# Fitting a helical minibinder to a DUF2795 protein

The binder covers two helical stretches on a DUF2795 domain-containing protein from Burkholderiaceae, along with parts of nearby loops. This surface mixes hydrophobic side chains with charged ones, most of them acidic.

Target sequence: MTASGIPGESIDLQIADVLSEVQFPTNKDALVDAAREAGASNEVLAMLDGMPEQDYIDIESVTRLIGGSFSPGLGI

The starting binder, with 71 residues in two helices: SPEEEAELLAFKREMLPLFRFLLSASGAAAAAGGESPALEAAAREGSRQFQQFIRENRSLLRRWRRWRRAQ

A model of the two together, with the target as the first chain:
């Protein structure tokens, strides 16, 4: 993808961008919606959609869940 | 403009390490099951730094989002 594509950006930058836009407290559906509106890749959307359905009171509550996703033992 | 692009790239270079630290510290704290005060403190500091960066750079974030969406 060229200059208009978000898919060319690293996954961690895409997630950082989404989490910088979202107002907390939030939930999974709002995170997915924000990512979709930001043009995030399908890989990012799938990662967010796979999060537990619960309230996320701050950014740390989200990063605690997805922090393990960048471990070598997890595939995305 | 080349100057605006360079400014936005420099902004990305500052944000990404802050987020990567937050992500790493948060993941480690979660892996410890909340039983490590040092890891919890690192995750909290990472969160504080990232959120402070966002608040201090709201104008740049809005410009970047507008530029990206216009592409």
């Amino acid at each position: 993808m060229t200059a208009s594509g978000i898919p060319g950006e690293s996954i961690d930058l895409q997630i950082a961008d989404v989490l910088s836009e979202v107002q907390f407290p939030t939930n999974k559906d709002a995170l997915v919606d924000a990512a979709r509106e930001a043009g995030a890749s399908n890989e990012v959307l799938a990662m967010l959609d796979g999060m537990p359905e619960q309230d996320y009171i701050d950014i740390e509550s989200v990063t605690r869940l997805i922090g393990g996703s960048f471990s070598p033992g997890l595939g995305i | 403009s080349p100057e605006e692009e360079a400014e936005l790239l420099a902004f990305k270079r500052e944000m990404l390490p802050l987020f990567r630290f937050l992500l790493s510290a948060s993941g480690a704290a979660a892996a410890a099951g909340g039983e490590s005060p040092a890891l919890e403190a690192a995750a909290r500091e990472g969160s504080r730094q990232f959120q402070q960066f966002i608040r201090e750079n709201r104008s740049l974030l809005r410009r970047w989002r507008r530029w990206r969406r216009a592409q």

All structures and outcomes here are computed predictions, not measurements. Each candidate makes one edit to the current lead, initially the starting binder, and is compared with it.

## A43V

A43V, in the binder's second helix, is predicted to be harmless. Alanine rests against the target's Glu60. Valine also reaches Arg64, and the binder's Ser47 gains a hydrogen bond to Glu60. These additions bring no clear advantage, so the starting design remains the current lead.

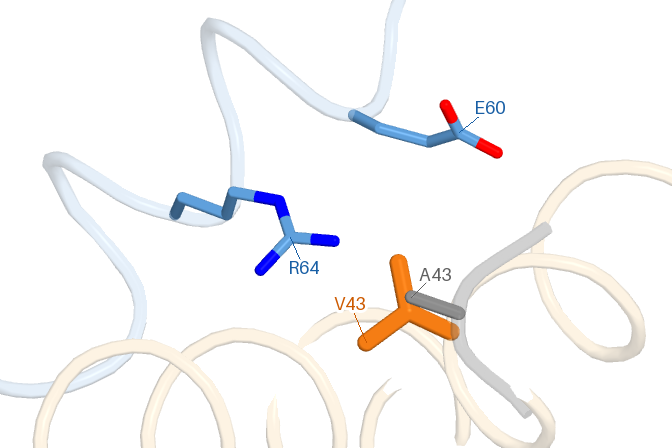
A43V beside Glu60 and Arg64, with the old side chain gray, the new one orange and target residues blue. Only one of the repeated predictions is pictured each time, with dashes for its possible hydrogen bonds; some don't hold up in repeat predictions, and the text doesn't count them.

## S47A

One turn along, S47A leaves predicted binding about the same. Serine only grazes the target's Ile59 and Glu60, while alanine settles against Glu60. The hydroxyl appears dispensable, but the edit is not kept.

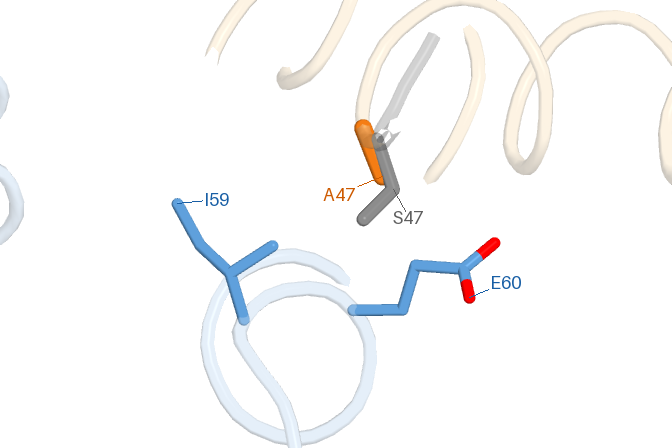
S47A with the target's Ile59 and Glu60.

## R65H

Near the end of the second helix, R65H is predicted to be harmless. Arginine hydrogen-bonds to the target's Ser20 and forms a salt bridge with Glu21. Histidine loses that bridge but still touches Glu21 and hydrogen-bonds to Ser20 and Asp17. The binder's Trp64 also gains a hydrogen bond to Asp17. One polar network seems to substitute for another, and the current lead stands.

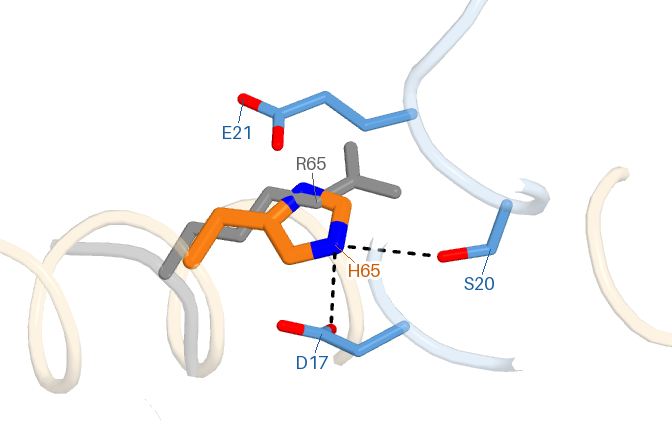
R65H with the target's Asp17, Ser20 and Glu21.

## L23F

In the first helix, L23F is predicted to diminish binding. Leucine nestles among the target's Thr63, Ile66, Gly67 and Phe70, whereas phenylalanine loses touch with Phe70. A rigid, flat ring probably fits this spot less well than a branched aliphatic chain, so leucine stays.

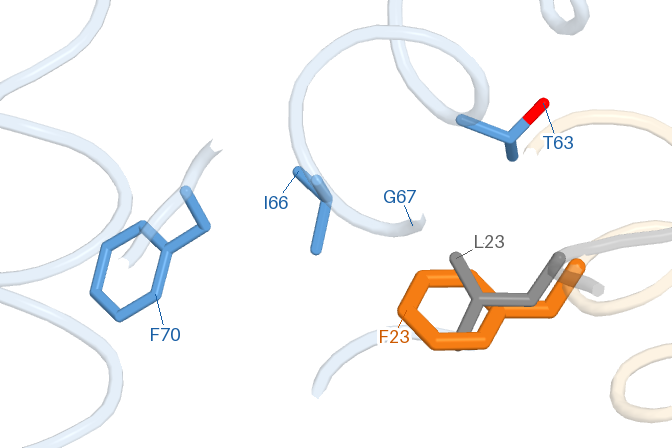
L23F among the target's Thr63, Ile66, Gly67 and Phe70.

## G27M

The prediction for G27M is a harmful change. This first-helix glycine lies in faint contact with the target's Thr63, Arg64, Gly67 and Gly68. Methionine leans on Gly67 and Phe70, but a long side chain may hinder the close approach of the two backbones. Glycine is retained.

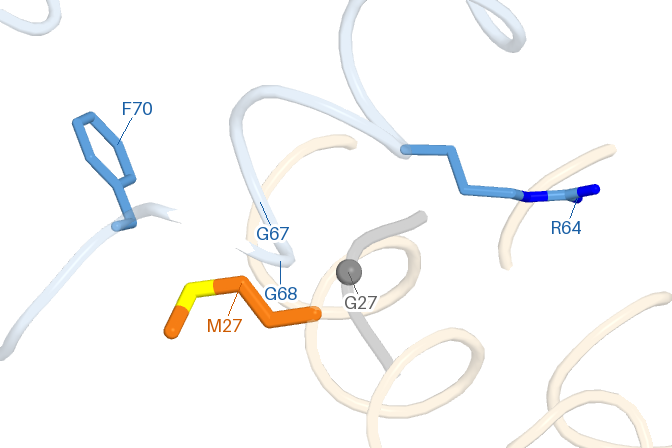
G27M near the target's Arg64, Gly67, Gly68 and Phe70.

## L22I

L22I, also in the first helix, is expected to diminish binding. Leucine spans the target's Ile59 and Thr63, while isoleucine holds only Thr63. Branching nearer the backbone apparently costs a useful hydrophobic contact, even at equal size. The edit is dropped.

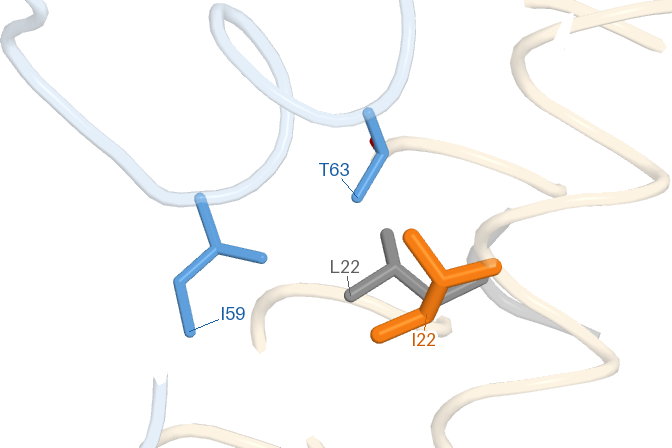
L22I with the target's Ile59 and Thr63.

## Q51T

Predicted binding changes little with Q51T in the second helix. Glutamine lies against the target's Ile59, which the shorter threonine hardly reaches. Elsewhere, the binder's Ser26 gains a hydrogen bond to the backbone of Thr63. Either the lost contact is minor or the gain offsets it, and glutamine stays.

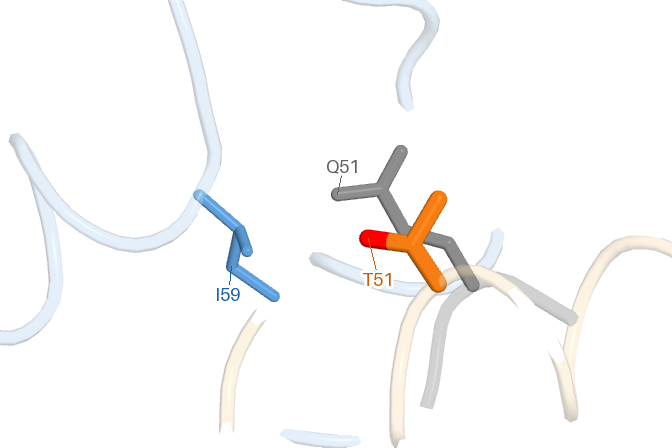
Q51T beside the target's Ile59.

## R65D

R65D is predicted to be very harmful. Arginine's links to the target's Ser20 and Glu21 vanish as the binder adopts a different pose, with aspartate hydrogen-bonding to Ser10 and touching Leu13. Since the largely neutral histidine is tolerated here, the likely trouble is a negative charge facing the target's Asp17 and Glu21. The candidate is set aside.

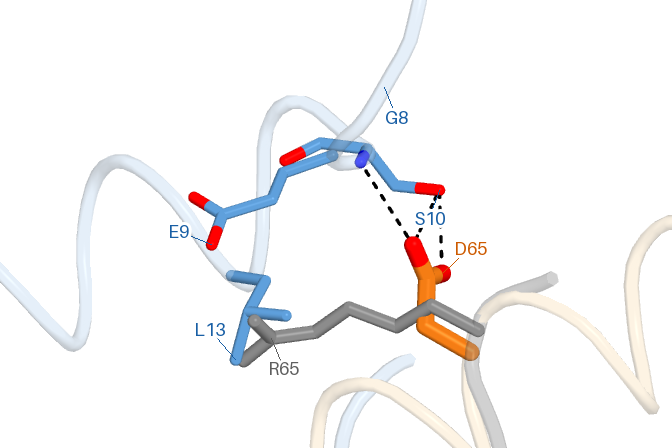
R65D near the target's Gly8, Glu9, Ser10 and Leu13, with the old binder laid onto the new pose.

## R44H

In the second helix, R44H is predicted to have little effect. Arginine only brushes the target's Glu60, whereas histidine sits against it and forms a hydrogen bond. The binder's Met15 also meets the target's Ala16. Polar contacts must compete with water, which may limit the benefit, and the current lead is unchanged.

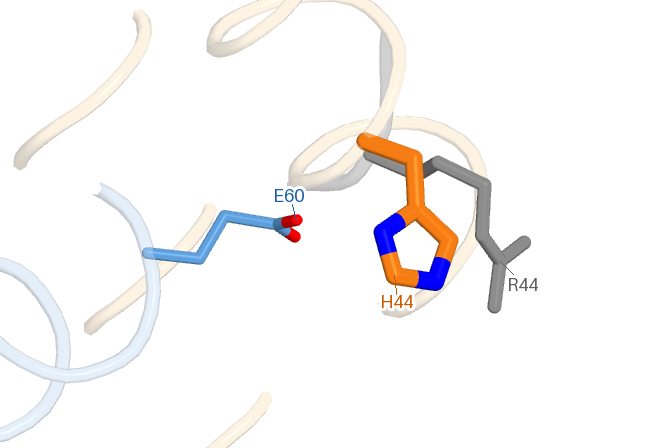
R44H beside the target's Glu60.

## K12Q

K12Q, in the first helix, is predicted to boost binding. Lysine forms a salt bridge with the target's Glu9 and touches Leu13, and glutamine keeps only the Leu13 contact. The binder's Phe50 trades the target's Ala16 for Ser20, and its Phe19 leaves Thr63. These shifts do not readily explain the gain, though they suggest the salt bridge is expendable. This candidate becomes the current lead.

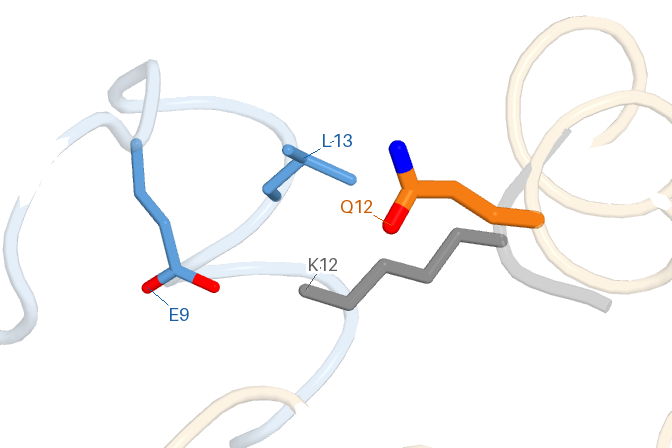
K12Q with the target's Glu9 and Leu13.

## L22Q

Made on the new lead, L22Q is predicted to be harmful. Leucine's firm contacts with the target's Ile59 and Thr63 fade to glancing ones. The binder's Phe19 and Ser26 gain contacts with Thr63, but its Phe50 and Ile54 lose Ser20 and its Gln51 loses Ile59. Both replacements at position 22 loosen the hold on Ile59, suggesting that leucine's shape and hydrophobicity each matter. Leucine stays.

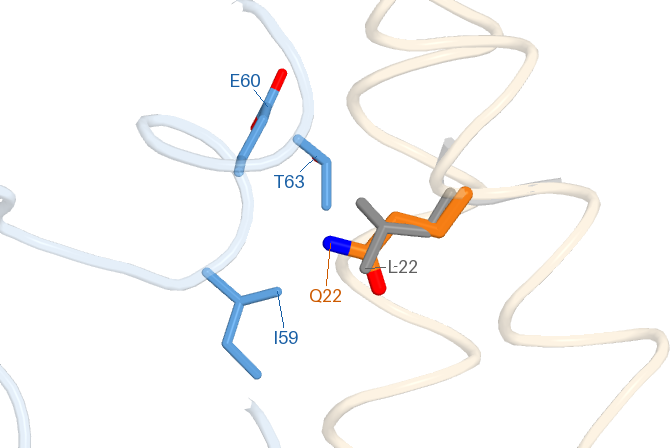
L22Q with the target's Ile59, Glu60 and Thr63.

## A43V with Gln12 present

On this background, A43V is predicted to be harmless. Alanine now scarcely meets the target's Glu60. Valine closes the gap, and the binder's Ser47 again hydrogen-bonds to Glu60. Extra contact here still seems to count for little, and the edit is not adopted.

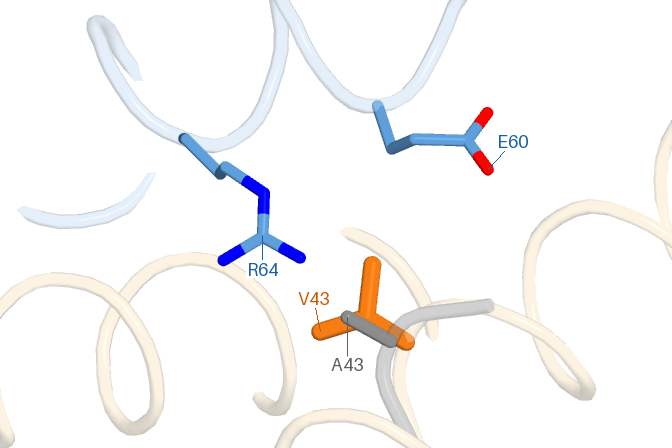
A43V near the target's Glu60 and Arg64.

## S47A with Gln12 present

S47A makes no appreciable difference to the predicted binding of the current lead. Serine and alanine both rest against the target's Glu60, so either small side chain appears adequate. Serine remains.

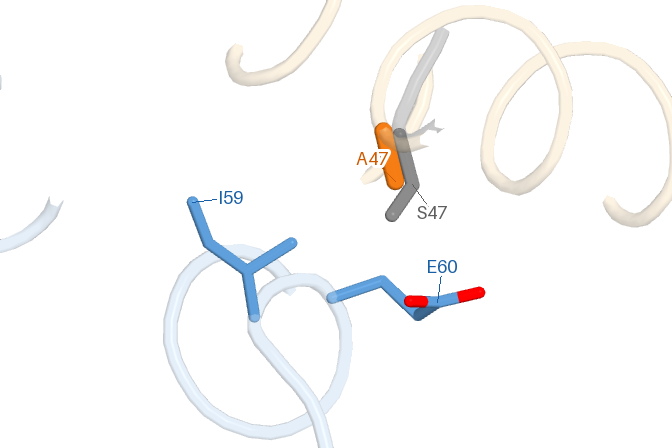
S47A near the target's Ile59 and Glu60.

## R69A

At the tail of the second helix, R69A is predicted to be helpful. Arginine forms a salt bridge with the target's Asp17 and touches Ala38, while alanine has no lasting contact.

Other contacts rearrange. The binder's Phe19 regains the target's Thr63, its Ser26 hydrogen-bonds to the Thr63 backbone, and its Arg44 pairs with Glu60. Meanwhile, the binder's Ile54 leaves Ser20 and its Arg65 loses the salt bridge to Glu21. Thinning a crowded cluster of arginines may let the binder seat better overall. The candidate, carrying K12Q and R69A, becomes the current lead.

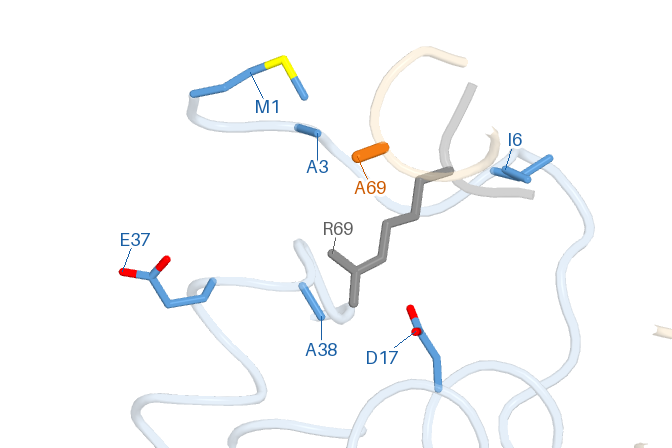
R69A near the target's Ile6, Asp17, Glu37 and Ala38.

## F50R

F50R, midway along the second helix, is predicted to diminish binding severely. Phenylalanine lies against the target's Ile59, but with arginine the binder has no reliably modelled placement, so no new contacts can be described. Putting a charge where a ring covers hydrophobic surface is a plausible cause. Phenylalanine is kept.

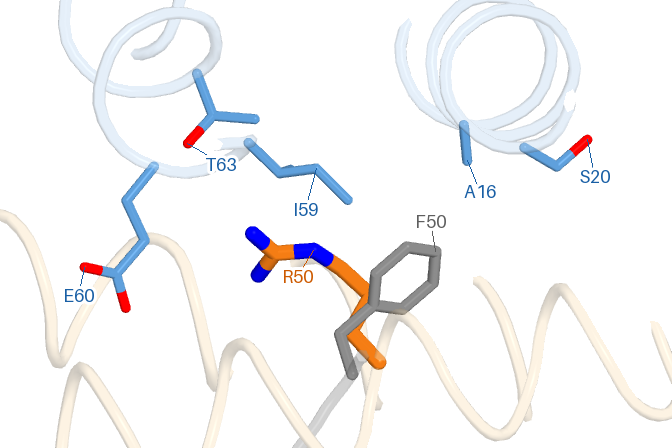
F50R with the target's Ala16, Ser20, Ile59, Glu60 and Thr63.

## A70Q

A70Q, at the binder's penultimate residue, is predicted to be harmless. Neither side chain engages the target consistently, which probably explains the indifference, although the binder's Arg62 loses a contact with the target's Glu21. The current lead stands.

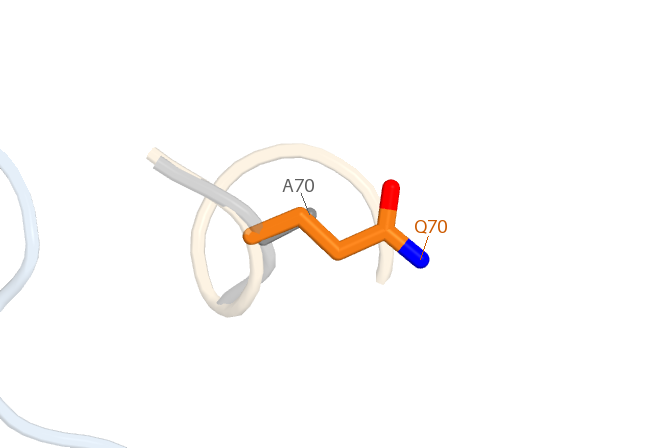
A70Q, with no target residue close enough to be drawn.

## The resulting design

The best design carries K12Q and R69A. It is predicted to bind far better than the starting binder, and its interface is modelled with confidence.

Final sequence: SPEEEAELLAFQREMLPLFRFLLSASGAAAAAGGESPALEAAAREGSRQFQQFIRENRSLLRRWRRWRAAQ

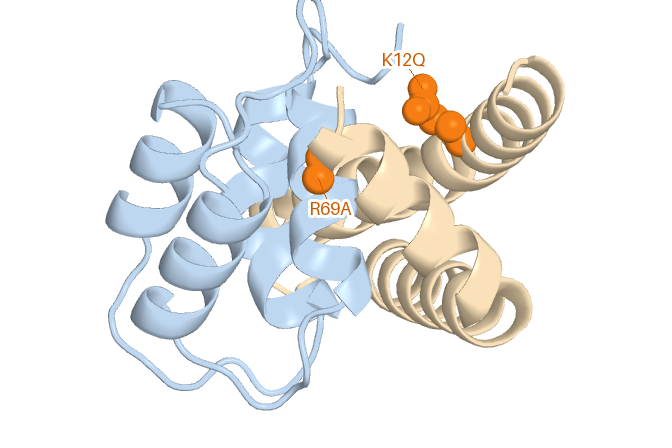
The whole final complex, with the target pale blue, the binder pale orange and the side chains that differ from the start as orange spheres.

## What this target wants from a binder

The predictions favor a closely fitted hydrophobic center: binder Leu22 and Phe50 against the target's Ile59, and binder Leu23 against Thr63, Ile66 and Phe70. Glycine is preferred to methionine at binder position 27. The binder's Phe19, covering the target's Ile15, Ala16 and Leu19, and its Ser26, hydrogen-bonded to Thr63, also hold the modelled interface, though neither is tested by an edit.

Around this center, the final model pairs opposite charges. The binder's Arg20 meets the target's Asp12, Arg44 meets Glu60, Arg62 meets Glu21, Arg65 and Arg68 meet Asp17, and Glu40 meets Arg64. Yet more salt bridges are not always better, since the predictions prefer glutamine to lysine at binder position 12 and alanine to arginine at 69. Position 65 accepts arginine or histidine, and positions 43, 44, 47, 51 and 70 tolerate the substitutions tried.

The predictions argue against reshaping either central leucine, making position 22 polar or adding bulk at 27, and most strongly against arginine at 50 or aspartate at 65.